Target, the phage gp6-like head-tail connector protein from Listeria: MEIEVIKNHLKVEHEFDDALISQIYLPTAQSEIKGAVTFQDDNSFFENRPTFNTAVLLLLGHYYENRKATSLNNMNEIPFGVDSLIQRLRGEYSKWKLDNSTQE

Starting design, a 73-residue minibinder: SKKKKELKLKLNPIYRAILRLAMMIIVQTVDKIIEESGGDPKVVAEALKAGAKIFATIPNTAKSIIKKILANN

The site is mostly helical. Binder helix 1 brings R16 and R20 to target E32, and M23 to target Y25, T28 and Y63. Helix 2 runs from target A19 and L20 to the loop carrying F39 and D41. Structures and effects all come from a prediction model and its interface score, with nothing measured in a lab.

Round 1 swaps I26M, and predicted affinity falls. Binder I26, on helix 1, only grazes target I24, and the variant cannot be placed reliably, so the contacts do not explain the drop. The starting design remains the current lead.

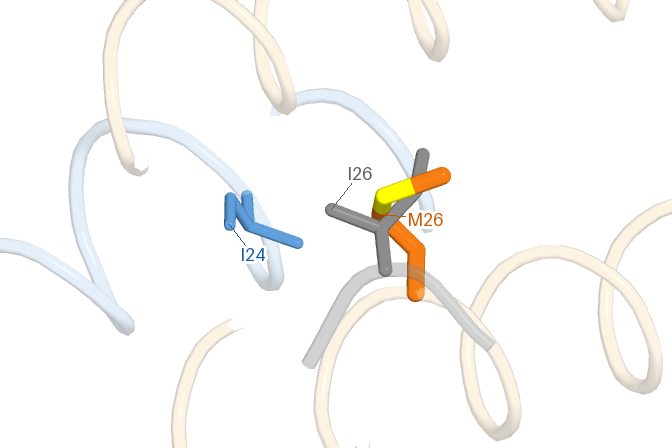
I26M beside target I24, with the old side chain gray, the new one orange and target residues blue. These views use one predicted model apiece and draw its polar contacts as dashes; some don't hold up in repeat predictions, and the text doesn't count them.

Round 2 combines R16L, I66M and K67L, for a predicted loss. Binder R16 and K67 form salt bridges with target E32 and D41, while I66 rests on target F39. The variant has no dependable pose. Putting leucine at two polar contacts may be the cost, though the swaps cannot be separated.

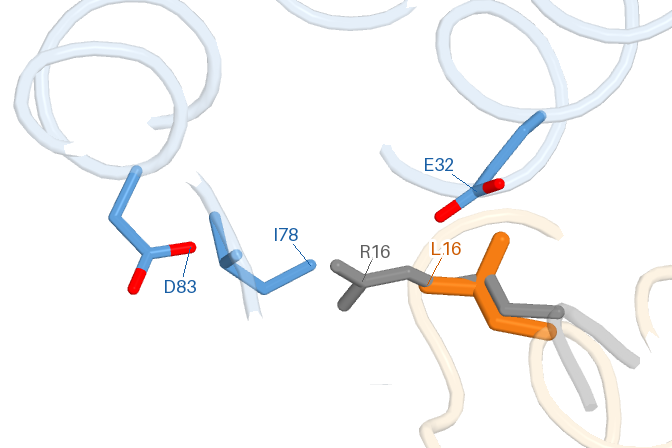
R16L laid onto the earlier pose, with target E32, I78 and D83.

In round 3, R20N with K67H, computed binding goes down. Binder R20 pairs with target E32 and hydrogen-bonds to the backbone of M75, N76 and E77. The new pose is uncertain, but asparagine is probably too short to span these partners, and histidine may not replace lysine at target D41.

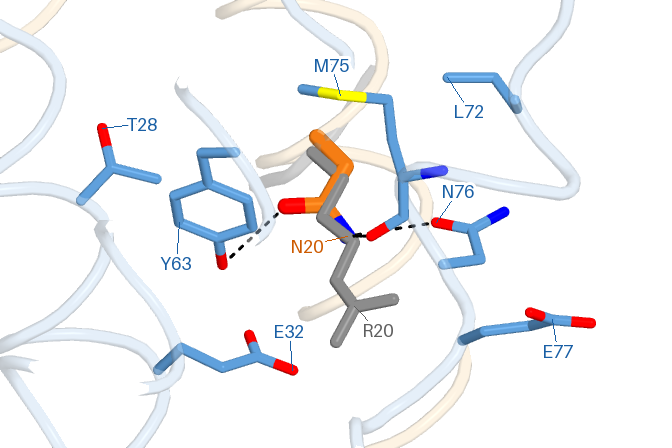
R20N among target E32, M75, N76 and E77.

Round 4 tries L48I, and predicted affinity rises. On helix 2, isoleucine keeps leucine's contacts with target A19 and L20 and adds Q23, although binder V27 loses target I24. Branching nearer the backbone may suit this patch better. L48I is carried forward.

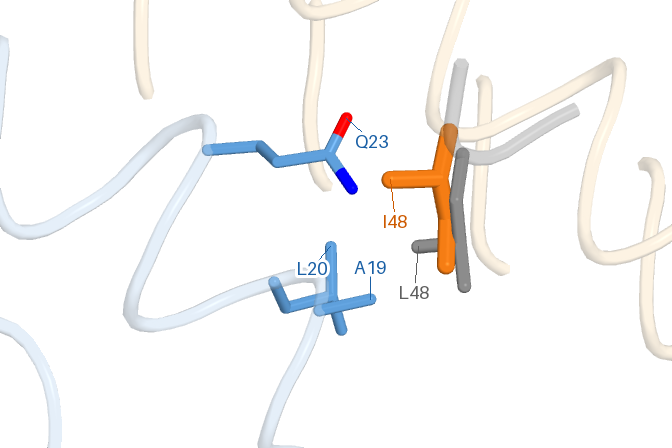
L48I against target A19, L20 and Q23.

Round 5, M23P, brings a large predicted loss. Binder M23 nestles against target Y25, T28 and Y63, and the variant yields no trustworthy complex. Proline likely both removes that packing and distorts helix 1, since it cannot donate a backbone hydrogen bond.

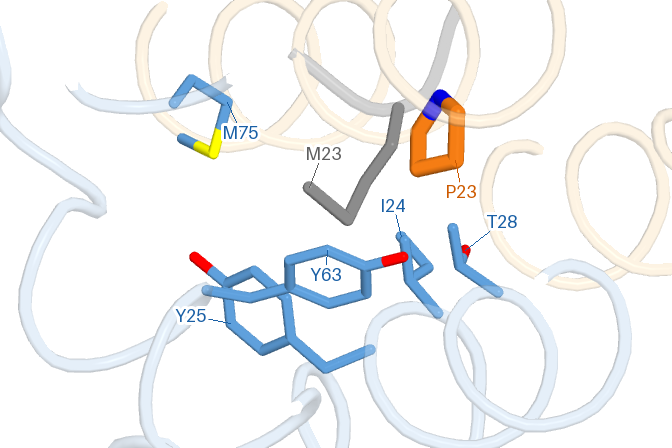
M23P laid onto the earlier pose, with target Y25, T28 and Y63.

Round 6 makes Y15T, R16Y, I26W and L70N, and is far inferior by the score. In the current lead, Y15 lies against target G35 and F39 and hydrogen-bonds to the S31 backbone, R16 pairs with target E32, and I26 and L70 make marginal contact. Shrinking position 15 while putting a ring at 16 could spoil the fit, but there is no reliable pose to check.

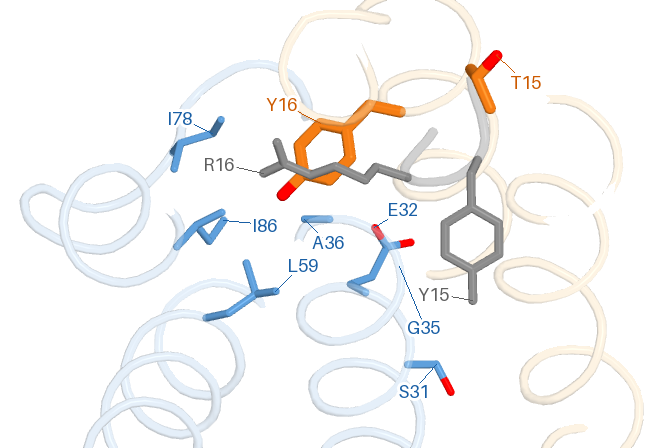
R16Y and Y15T near target S31, E32, G35 and I78.

With V30R and L70D in round 7, predicted affinity falls. Binder V30 and L70 just brush target L20 and F39, at opposite ends of the site. The variant's placement is unresolved; charges beside these hydrophobic residues may be unfavorable.

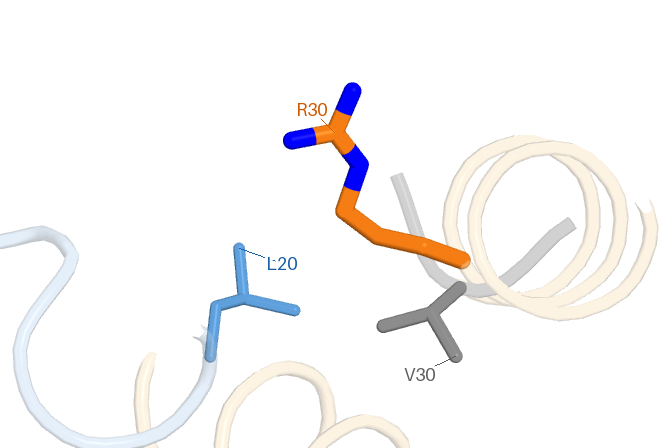
V30R laid onto the earlier pose, next to target L20.

Round 8 makes V30I, I34R and L70Y, and computed binding goes up sharply. One carbon larger than valine, binder I30 packs against target L20 and I24. R34 forms a salt bridge with target D17, where isoleucine had no lasting partner. Y70 holds no steady contact, binder R20 lets go of target N76, and binder K63 loses its bridge to target D41. The new helix 1 contacts plausibly explain the gain, though neither is tested alone. All three swaps enter the current lead.

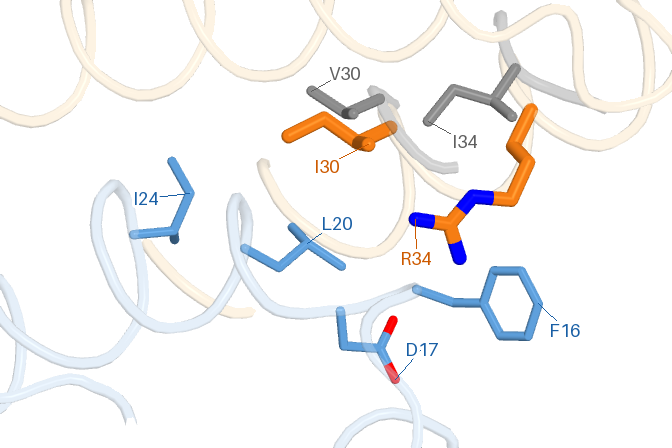
V30I and I34R with target F16, D17, L20 and I24.

Round 9, with K8E, A17K and P59A, leaves predicted affinity about level. Binder position 8 touches target F39 with either charge, 17 stays off the interface, and 59 gives up a faint contact with target S31. Elsewhere, binder N12 gains a hydrogen bond to the target backbone as Y15 loses one. The current lead stands.

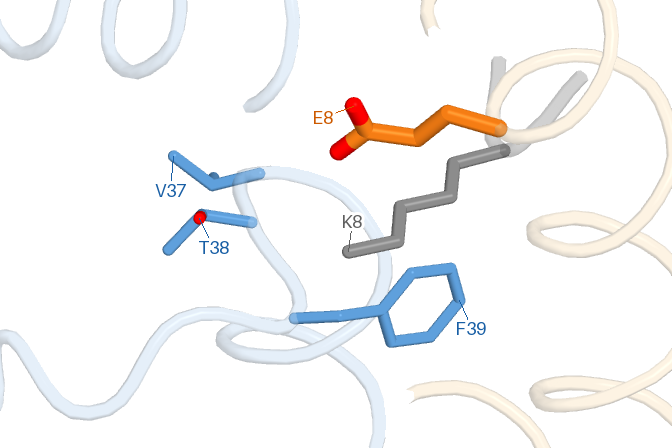
K8E beside target V37, T38 and F39.

Round 10 combines K8E, R16Q, P59A and K67Q, for a predicted gain. Binder Q16 still leans on target E32 but gives up arginine's salt bridges to E32 and D83. Binder K67 has no steady contact by now, whereas Q67 hydrogen-bonds to target D41 and the F39 backbone. Binder K63 also regains its bridge to D41, while E8 leaves F39. Since K8E and P59A were part of the neutral round 9, the glutamines are the likelier contributors. All four swaps are kept.

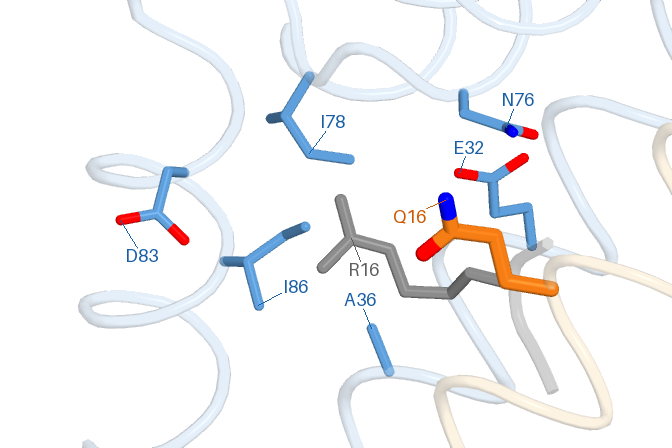
R16Q near target E32, N76, I78 and D83.

Round 11, Q16K with Y70L, is superior by the score. Binder K16 keeps the contact with target E32 and extends to N76 and I78, hydrogen-bonding to the N76 backbone as binder R20 withdraws from that residue. Y70 rests on target F39 at this stage, and the restored leucine does too. Lysine's reach may therefore be what helps. This variant becomes the current lead.

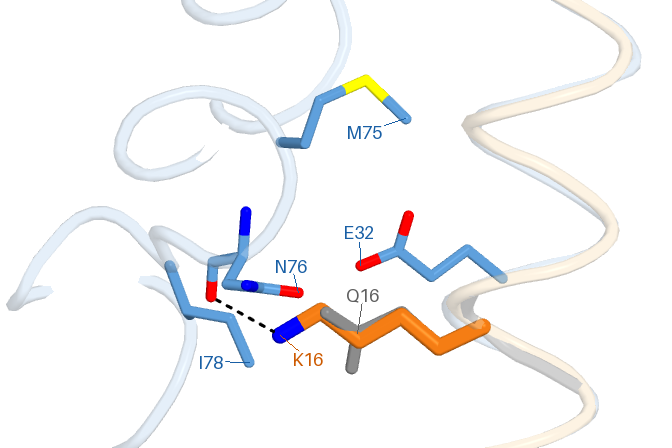
Q16K with target E32, M75, N76 and I78.

After M24V in round 12, computed binding is essentially unchanged. Both side chains meet target M75 from helix 1, suggesting that a smaller hydrophobic group suffices. The swap is not kept.

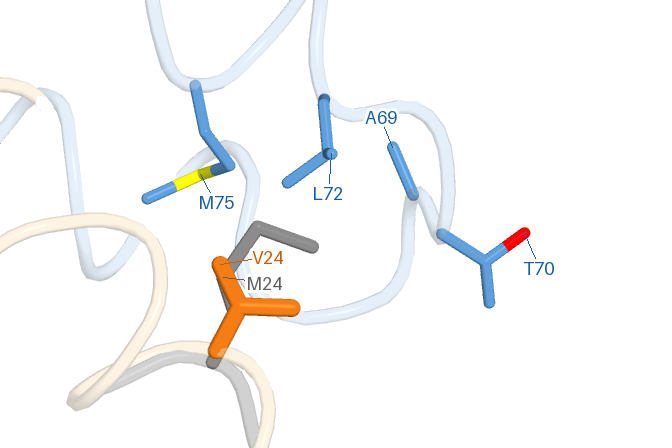
M24V near target A69, T70, L72 and M75.

Round 13 tries L19K, R20N, I30F and Q67I, and predicted affinity falls steeply. All four alter binder contacts: L19 with target S31 and E32, R20 with E32 and the backbone around M75, I30 with L20 and I24, and Q67 with F39 and D41. No credible pose emerges. R20N features in a second loss, which points to the arginine without isolating it.

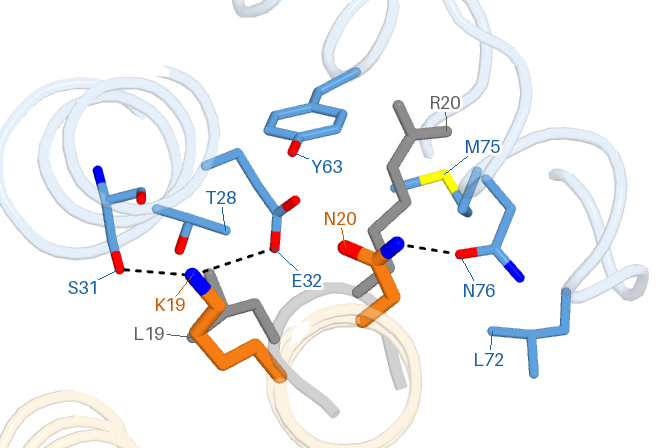
R20N and L19K among target S31, E32, Y63 and M75.

Round 14, with F55A, A59Q and L70K, is inferior by the score. Binder Q59 adds hydrogen bonds to target T28 and S31, but A55 loses the ring's packing against target P27 and T28, and K70 only skims target F39. The new polar contacts apparently fail to repay the lost hydrophobic ones.

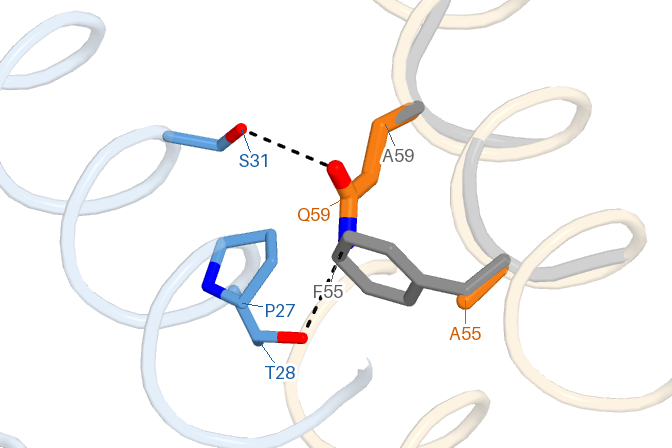
A59Q and F55A facing target P27, T28 and S31.

Round 15 swaps K49H, with no clear change in predicted affinity. Either helix 2 side chain barely reaches target Q23, so little seems at stake. K49 stays.

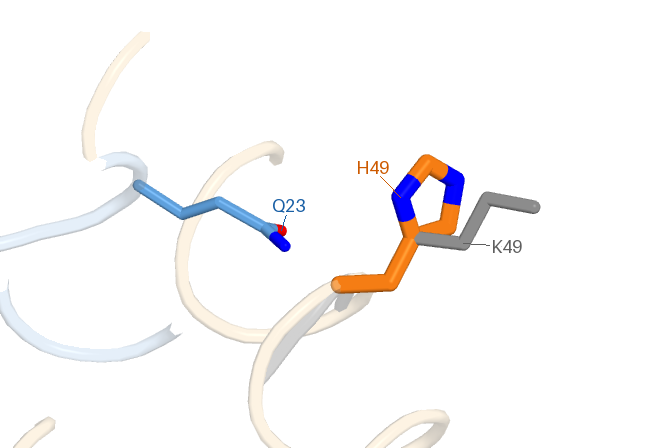
K49H beside target Q23.

In round 16, Q28L, computed binding holds about steady. Helix 1 loses a glancing contact with target T70, and binder K16 stops packing against target N76, at no evident cost. The current lead is retained.

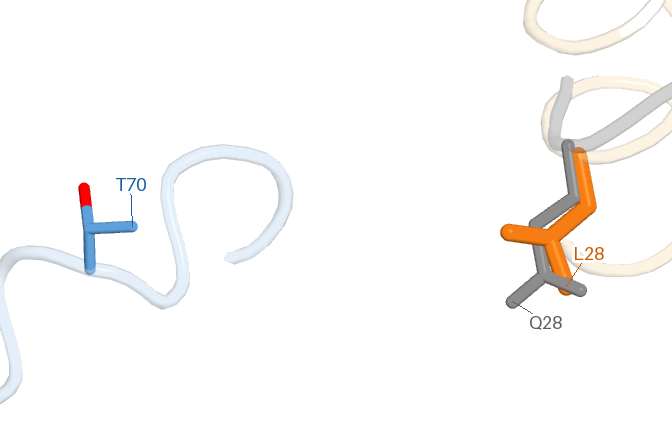
Q28L beside target T70.

The best design overall comes from round 11 and is far superior to the start by the score. It carries K8E, R16K, V30I, I34R, L48I, P59A and K67Q: SKKKKELELKLNPIYKAILRLAMMIIVQTIDKIREESGGDPKVVAEAIKAGAKIFATIANTAKSIIQKILANN

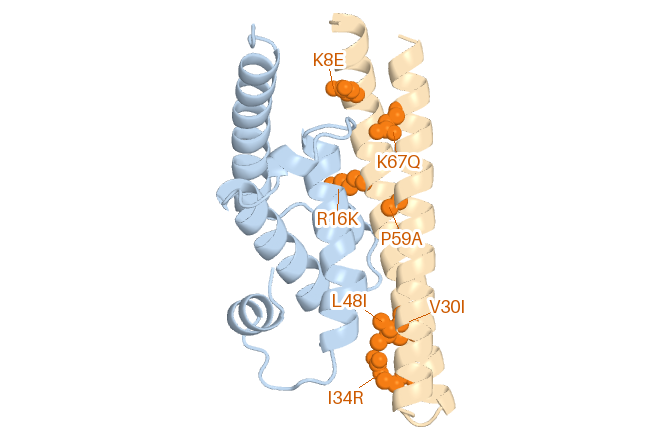
The final complex, target pale blue and binder pale orange, with side chains that differ from the start as orange spheres.

The predictions favor a binder with a hydrophobic face along the target's helices: L19 and M23 in the middle, a ring at 55 over target P27 and T28, and isoleucines at 30 and 48 around target L20. Binder Y15, I66 and L70 cover target F39. They also favor long polar side chains around that face: R20 and K16 for target E32 and the backbone from N74 to E77, and K63 and Q67 for target D41. Binder R34 may help near target D17, although that bridge is not among the final contacts. Many of these preferences rest on grouped swaps.

Binder positions 24, 28 and 49 tolerate the replacements tried. The predictions argue against proline at 23 and methionine at 26 and, less certainly, against shortening 20 or 55, leucine or tyrosine at 16, and charge at 30 or 70.